Mutating a nanobody against a Rosistilla carrier domain-containing protein

The target is a carrier domain-containing protein from Rosistilla, or possibly one domain of it: MTSKTRPEILSELQEILSDFQGQTYDAPIDEQTMFFQDLGFASIDAVVLGETLEEHFQTKLDFNPFLSELAAKQVKDLQVGELVDFLHRSL

The starting nanobody, numbered sequentially along its chain, is: QVQLQESGGGLVQAGGSLRLSCAASGRTSFIIAMGWFRQAPGKEREFVTAISWSGGSTNYADSVKGRFTISRDNAKNTAYLQMNSLKPEDTAVYYCAGGPLFLLESERDVAYWGQGTQVTVSS

Predicted structure:
């Protein structure tokens, strides 16, 4: 059994995002992609994604500290790479 | 499934005070911010205030700064809104709001809404 690498996590996340809730995206999704600005996420989409990730990875993920840290910086968006880093340290 | 339940609304004279409560139940791990929006008759729903899960970040609409104070008890998954020096223009239905976003500033930040509680401020 091996821990997932960042590239493996990114690849799996890209697969999940490629038709997330019936949406398709014209531009490639990479680590610099912004969930809200680039992918058009609303708040409920973030919740659904979090639930989808827990199901996909078959584990409970503690999103509160991660999202609270971002709120302290008052950043209104999230990069795909930031989520990959969180998943890498959580998985 | 998350439920938000407001309480504490009512009728109060101008200059008076009310305290609203909002209790969250269900899967609350995605409720990073809690707050209130309000909707006066014939108007769009507007942001009032929000507080982060840690309590270290708060935001207030200009119209309520200095009069309203938001607080949060994470052990009870409950937010409180102390409304002082109430004015007739504060009359509205107050909706508790919650979401996974960093701080609630607009409706697109909201994933969960309460049913609303009426606050009426008489002259």
């Amino acid at each position: 059994m091996t821990s997932k690498t960042r590239p493996e996590i990114l690849s799996e996340l890209q697969e999940i995002l490629s038709d997330f809730q019936g949406q398709t995206y014209d531009a490639p999704i990479d680590e610099q992609t912004m969930f809200f600005q680039d992918l058009g996420f609303a708040s409920i989409d973030a919740v659904v994604l979090g639930e989808t990730l827990e199901e996909h990875f078959q584990t409970k993920l503690d999103f509160n500290p991660f999202l609270s840290e971002l709120a302290a910086k008052q950043v209104k968006d999230l990069q795909v790479g930031e989520l990959v880093d969180f998943l890498h340290r959580s998985l | 499934q998350v439920q938000l339940q407001e309480s504490g609304g009512g009728l109060v004279q101008a200059g008076g005070s009310l305290r609203l409560s909002c209790a969250a139940s269900g899967r609350t791990s995605f409720i990073i911010a809690m707050g209130w929006f309000r909707q006066a008759p014939g108007k769009e729903r507007e942001f009032v205030t929000a507080i982060s899960w840690s309590g270290g970040s708060t935001n207030y609409a200009d119209s309520v700064k200095g009069r309203f104070t938001i607080s949060r008890d994470n052990a009870k998954n409950t937010a409180y809104l102390q409304m002082n020096s109430l004015k007739p223009e504060d009359t509205a239905v107050y909706y508790c709001a919650g979401g996974p976003l960093f701080l609630l500033e607009s409706e697109r930040d909201v994933a969960y809404w309460g049913q609303g509680t009426q606050v009426t401020v008489s002259s």

All structures and binding outcomes here are computational estimates, and none has been measured.

D109V ranks worse than the starting design. It replaces a CDR3 carboxylate with a branched hydrocarbon, but neither version can be placed reliably on the target, so no contact explains the drop.

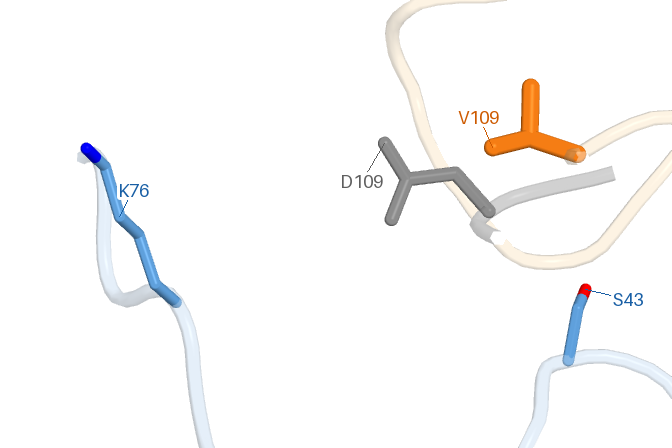
D109V near target S43 and K76, with the old side chain gray, the new one orange and target residues blue. Here and below, any dashes link polar atoms that lie close in one sampled model; the text counts only contacts that most of the models share.

I32V, in CDR1, leaves the ranking essentially unchanged. The side chain is one carbon shorter, and the binding geometry remains uncertain.

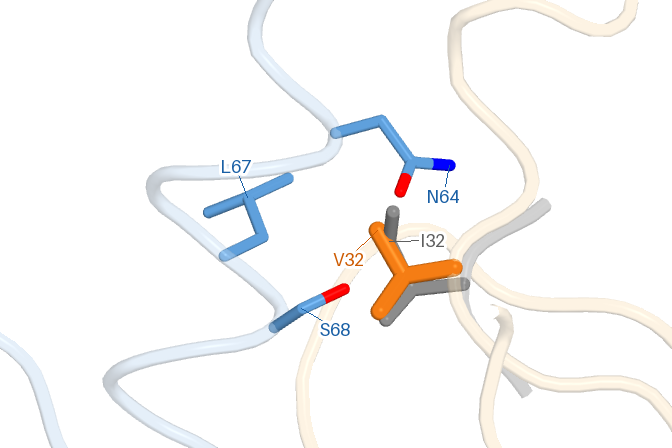
I32V with target N64, L67 and S68.

I32N is also computed to be neutral. The new amide forms a hydrogen bond to the backbone of target L67, perhaps only repaying the cost of taking a polar group out of water.

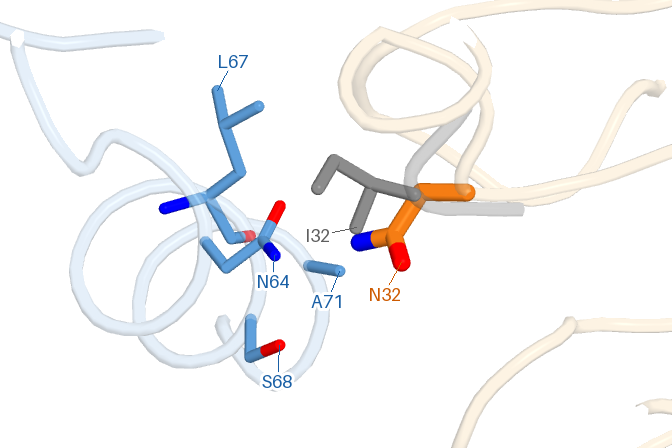
I32N with target N64, L67, S68 and A71.

F102I is predicted to strengthen binding. Where the phenylalanine had no dependable placement, the CDR3 isoleucine rests against target A71 and Q74, and its branched shape may suit this spot at the end of a helix. This variant becomes the best design so far.

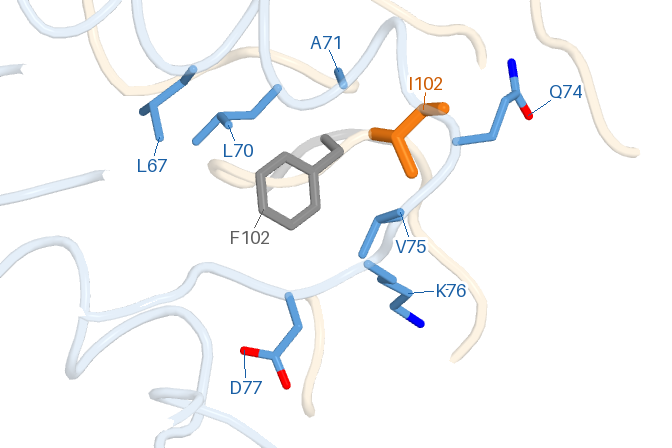
F102I with target A71, Q74, V75 and K76.

Added to that design, I32F is strongly disfavored by the calculation. The isoleucine lies against target N64 and L67, whereas phenylalanine leaves the complex ill defined. A ring is probably too bulky so close to the helix.

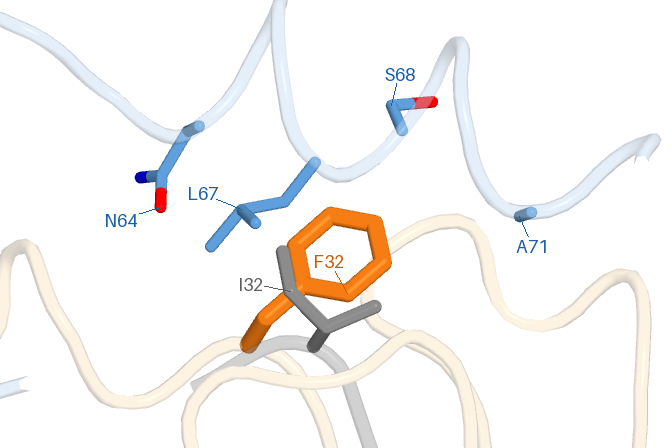
I32F with target N64, L67, S68 and A71.

F30S/I31L/W53S ranks far worse, with no reliable binding geometry. Binder F30, in CDR1, had covered target V47, G50, F63 and L67, while I31 and the CDR2 residue W53 only grazed the surface. Losing the F30 ring is a plausible cause, though the mutations are not separated here.

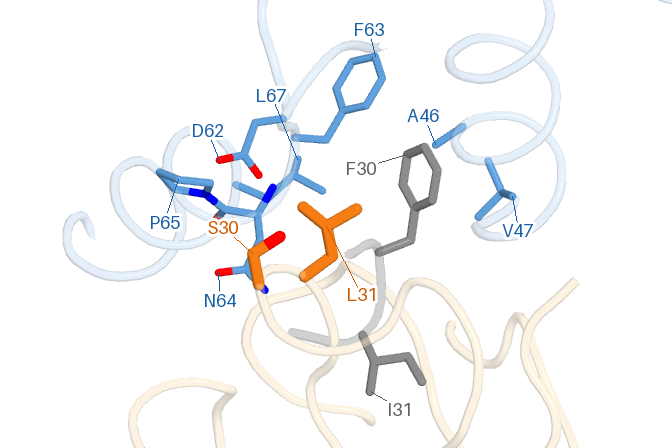
F30S and I31L, laid onto the earlier design's pose, with target V47, F63, N64 and L67.

I32K/I102V/R108S is predicted to weaken binding greatly. It puts a charge beside target L67, shortens the side chain touching A71 and Q74, and removes a CDR3 arginine that hydrogen-bonds to the target backbone at G40 and F41. Any of these could account for the uncertain placement that results.

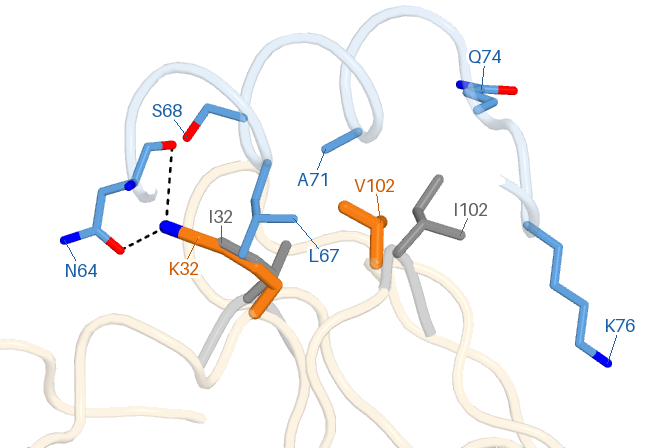
I32K and I102V with target N64, L67, A71 and Q74.

P100A is computed to be unfavorable. The proline sits against target S43, and with alanine the nanobody no longer settles convincingly. Proline also restricts backbone motion, so it may help hold CDR3 in shape.

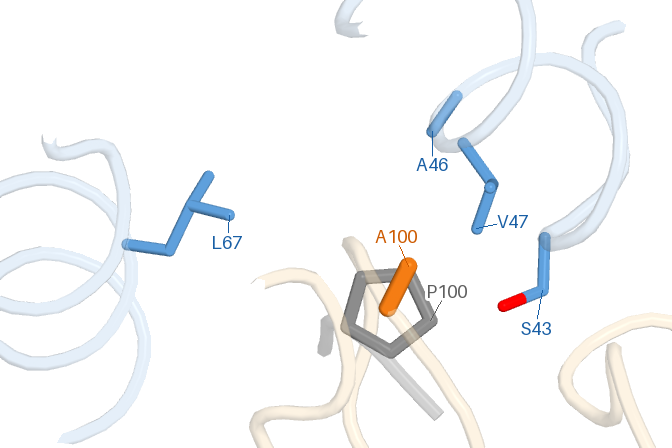
P100A with target S43, A46, V47 and L67.

F30A on its own ranks much worse and leaves the docking uncertain. A methyl group cannot span target V47, G50, F63 and L67 as the ring does. Because glycine has no side chain, G50 likely leaves a hollow among these nonpolar residues that a large hydrophobic group can fill.

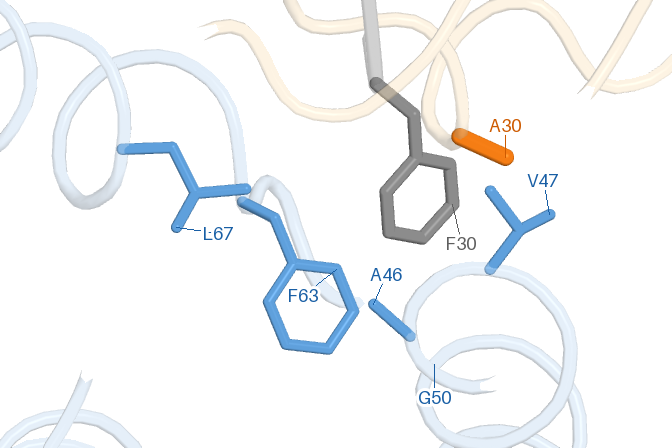
F30A with target V47, G50, F63 and L67.

I31V/R108N/A111S is predicted to be very harmful, and no dependable complex emerges. Binder I31 had only brushed target N64, but R108 had bonded to the G40–F41 backbone and A111, in CDR3, had nestled against S43 and I44. A shorter donor at 108 and a hydroxyl beside I44 could both be costly.

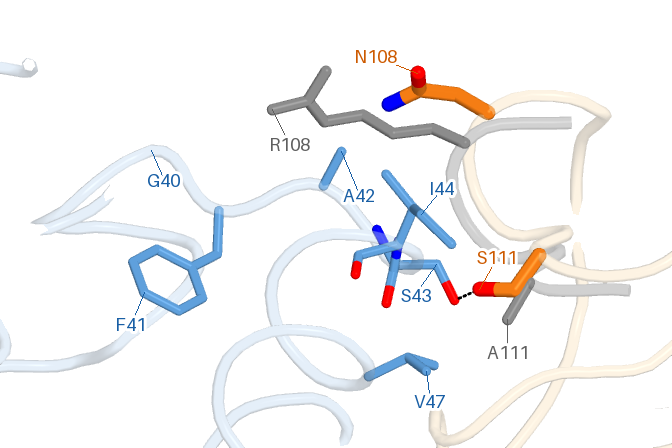
A111S and R108N with target G40, F41, S43 and I44.

S52E, in CDR2, is strongly favored by the calculation. The serine had no consistent contact, whereas the longer glutamate reaches target A71. Elsewhere, binder I32 trades target N64 for S68, L101 gains contact with D77, and R27 comes near the like-charged K60. No salt bridge appears for E52, and these shifts do not fully explain so large a gain. The best design so far now carries S52E/F102I.

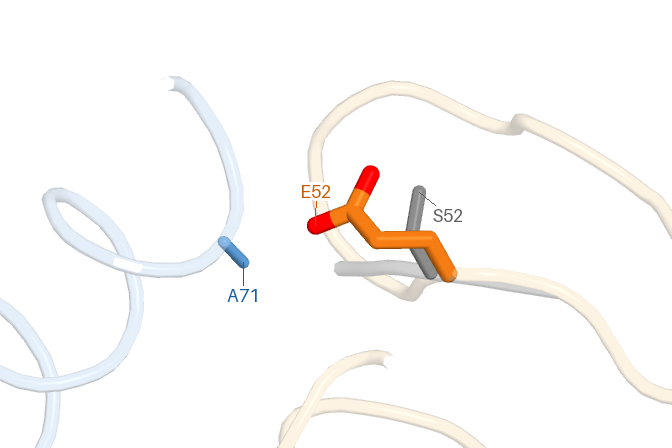
S52E with target A71.

R108N alone, made in this new design, ranks far worse. Asparagine still touches target A42, and its main chain still bonds to S43, but the hydrogen bonds to the G40 and F41 backbone disappear. Binder I32 and L101 also lose contact with target S68 and D77, respectively. Arginine's length and multiple donors seem necessary to reach this loop's carbonyls, consistent with the other substitutions at 108.

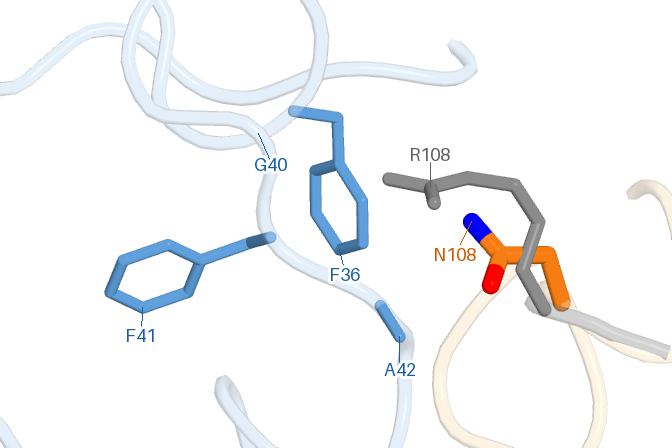
R108N with target F36, G40, F41 and A42.

R27Y/L101I/L103F is predicted to weaken binding. In CDR1, R27 had a salt bridge to target E54 and a hydrogen bond to the L61 backbone; tyrosine escapes the nearby charge of K60 but offers only a hydrogen bond to E54. In CDR3, I101 keeps target F36 while exchanging D77 for K76, and F103 only skims K76, which leucine had leaned on. Binder I32 also leaves target S68. The lost salt bridge is one possible cause among several.

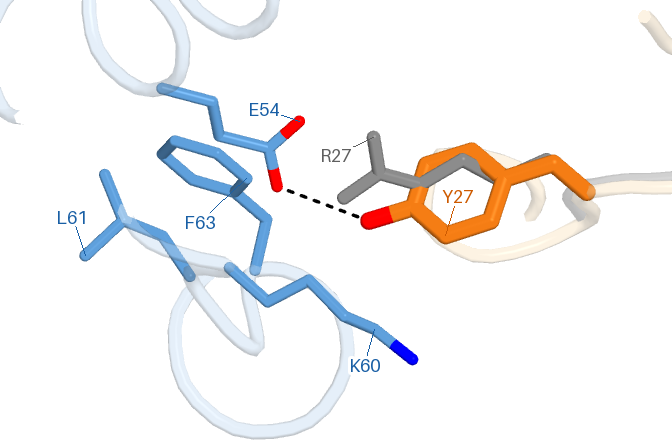
R27Y with target E54, K60, L61 and F63.

The calculation heavily disfavors F30T/R108I/D109N, which has no well-defined placement. Threonine is much smaller than the F30 ring, and the isoleucine side chain cannot hydrogen-bond to the target's G40–F41 loop. Binder D109 had bonded to target S43 through its main chain, so its side chain's role is unclear.

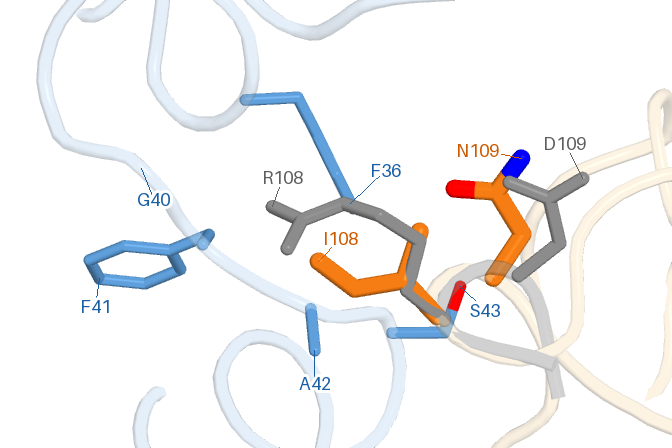
R108I and D109N, laid onto the earlier design's pose, with target G40, F41, A42 and S43.

R27Q/I31A/L103M ranks much worse and cannot be docked reliably. Neutral glutamine cannot reproduce the salt bridge to target E54, while the other mutations alter a light touch on N64 and the leucine contact with K76. Both variants that remove R27 fare poorly, but both also change binder L103.

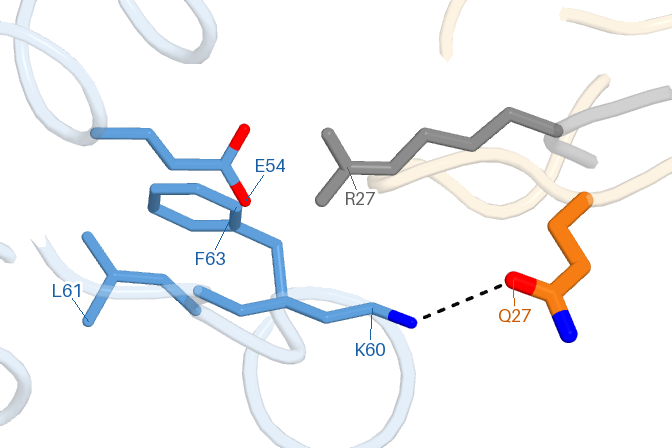
R27Q with target E54, K60, L61 and F63.

R108I/A111D/Y112D is computed to be highly unfavorable, leaving the binding mode unresolved. Besides removing the arginine, it places carboxylates where binder A111 met target S43 and I44 and where Y112 covered V47. Charged groups are generally costly to bury against such a hydrophobic surface.

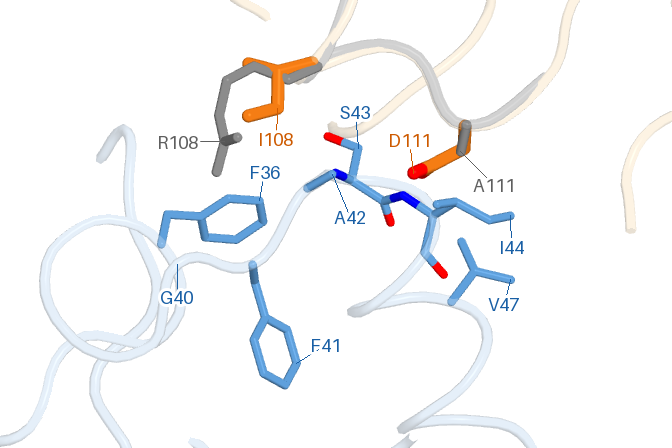
R108I and A111D, laid onto the earlier design's pose, with target G40, F41, S43, I44 and V47.

E105S is predicted to weaken binding sharply. Neither glutamate nor serine at this CDR3 position keeps a contact with the target, although binder L101 loses its hold on target D77. Direct contacts do not explain the result; E105 may support the loop's conformation.

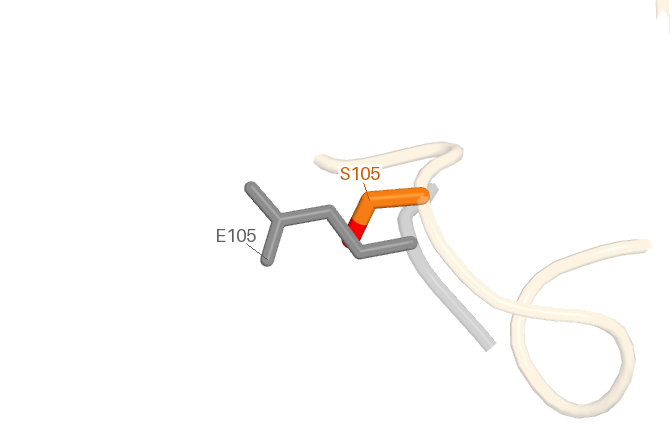
E105S, with no target residue close enough to be drawn.

I32V/W53L/I102Y ranks better than the best design so far. Binder V32 keeps target L67 and S68 and adds A71. Where I102 touched only A71 in this background, tyrosine extends across A71, Q74, V75 and K76. Neither tryptophan nor leucine at 53 makes a lasting contact. The broader coverage by Y102 is a reasonable explanation, but no variant isolates it, and all three mutations are kept.

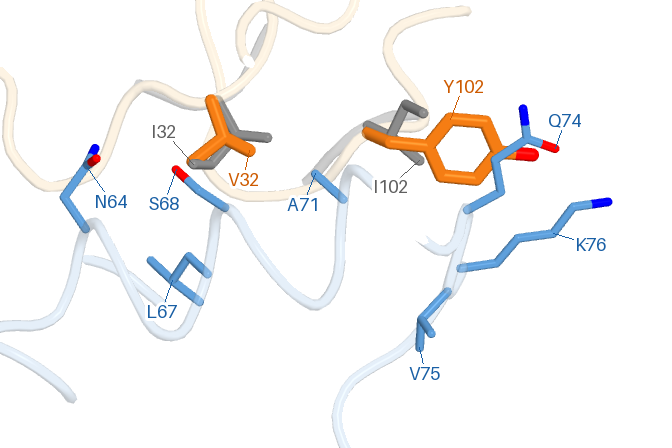
I102Y and I32V with target L67, S68, A71, Q74, V75 and K76.

The best design overall carries I32V/S52E/W53L/F102Y relative to the start. It ranks far better than the starting nanobody and has a confidently predicted interface: QVQLQESGGGLVQAGGSLRLSCAASGRTSFIVAMGWFRQAPGKEREFVTAIELSGGSTNYADSVKGRFTISRDNAKNTAYLQMNSLKPEDTAVYYCAGGPLYLLESERDVAYWGQGTQVTVSS

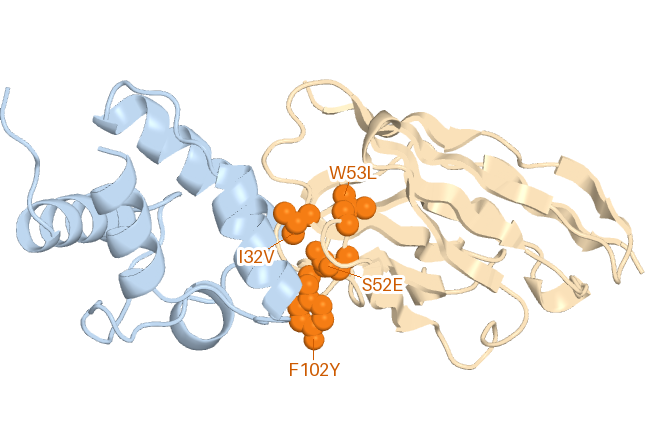
The whole final complex, with the target pale blue, the binder pale orange and side chains that differ from the start as orange spheres.

For this target, the predictions favor a large hydrophobic side chain at binder position 30, covering target V47, G50 and F63, and arginine at 108, bonding to the G40–F41 backbone. These have the clearest support from single mutations, along with glutamate at 52 beside target A71, proline at 100 against S43, and glutamate at 105, which seems to act indirectly. Position 32 favors a compact residue against target L67 and S68, and position 102 accepts isoleucine or, in the best design, a tyrosine spanning A71 and Q74 to K76.

With evidence only from combined mutations, the calculations also favor keeping binder R27 opposite target E54, L101 against F36 and D77, and A111 and Y112 against I44 and V47, respectively. Main-chain hydrogen bonds complete the modelled interface, from binder S29 and I31 to target N64 and from R108 and D109 to S43. The changes to avoid, on these predictions, are shrinking binder F30, replacing R108, putting a ring at 32, trading P100 for alanine, E105 for serine or D109 for valine, and probably adding negative charge beside the target's I44 and V47.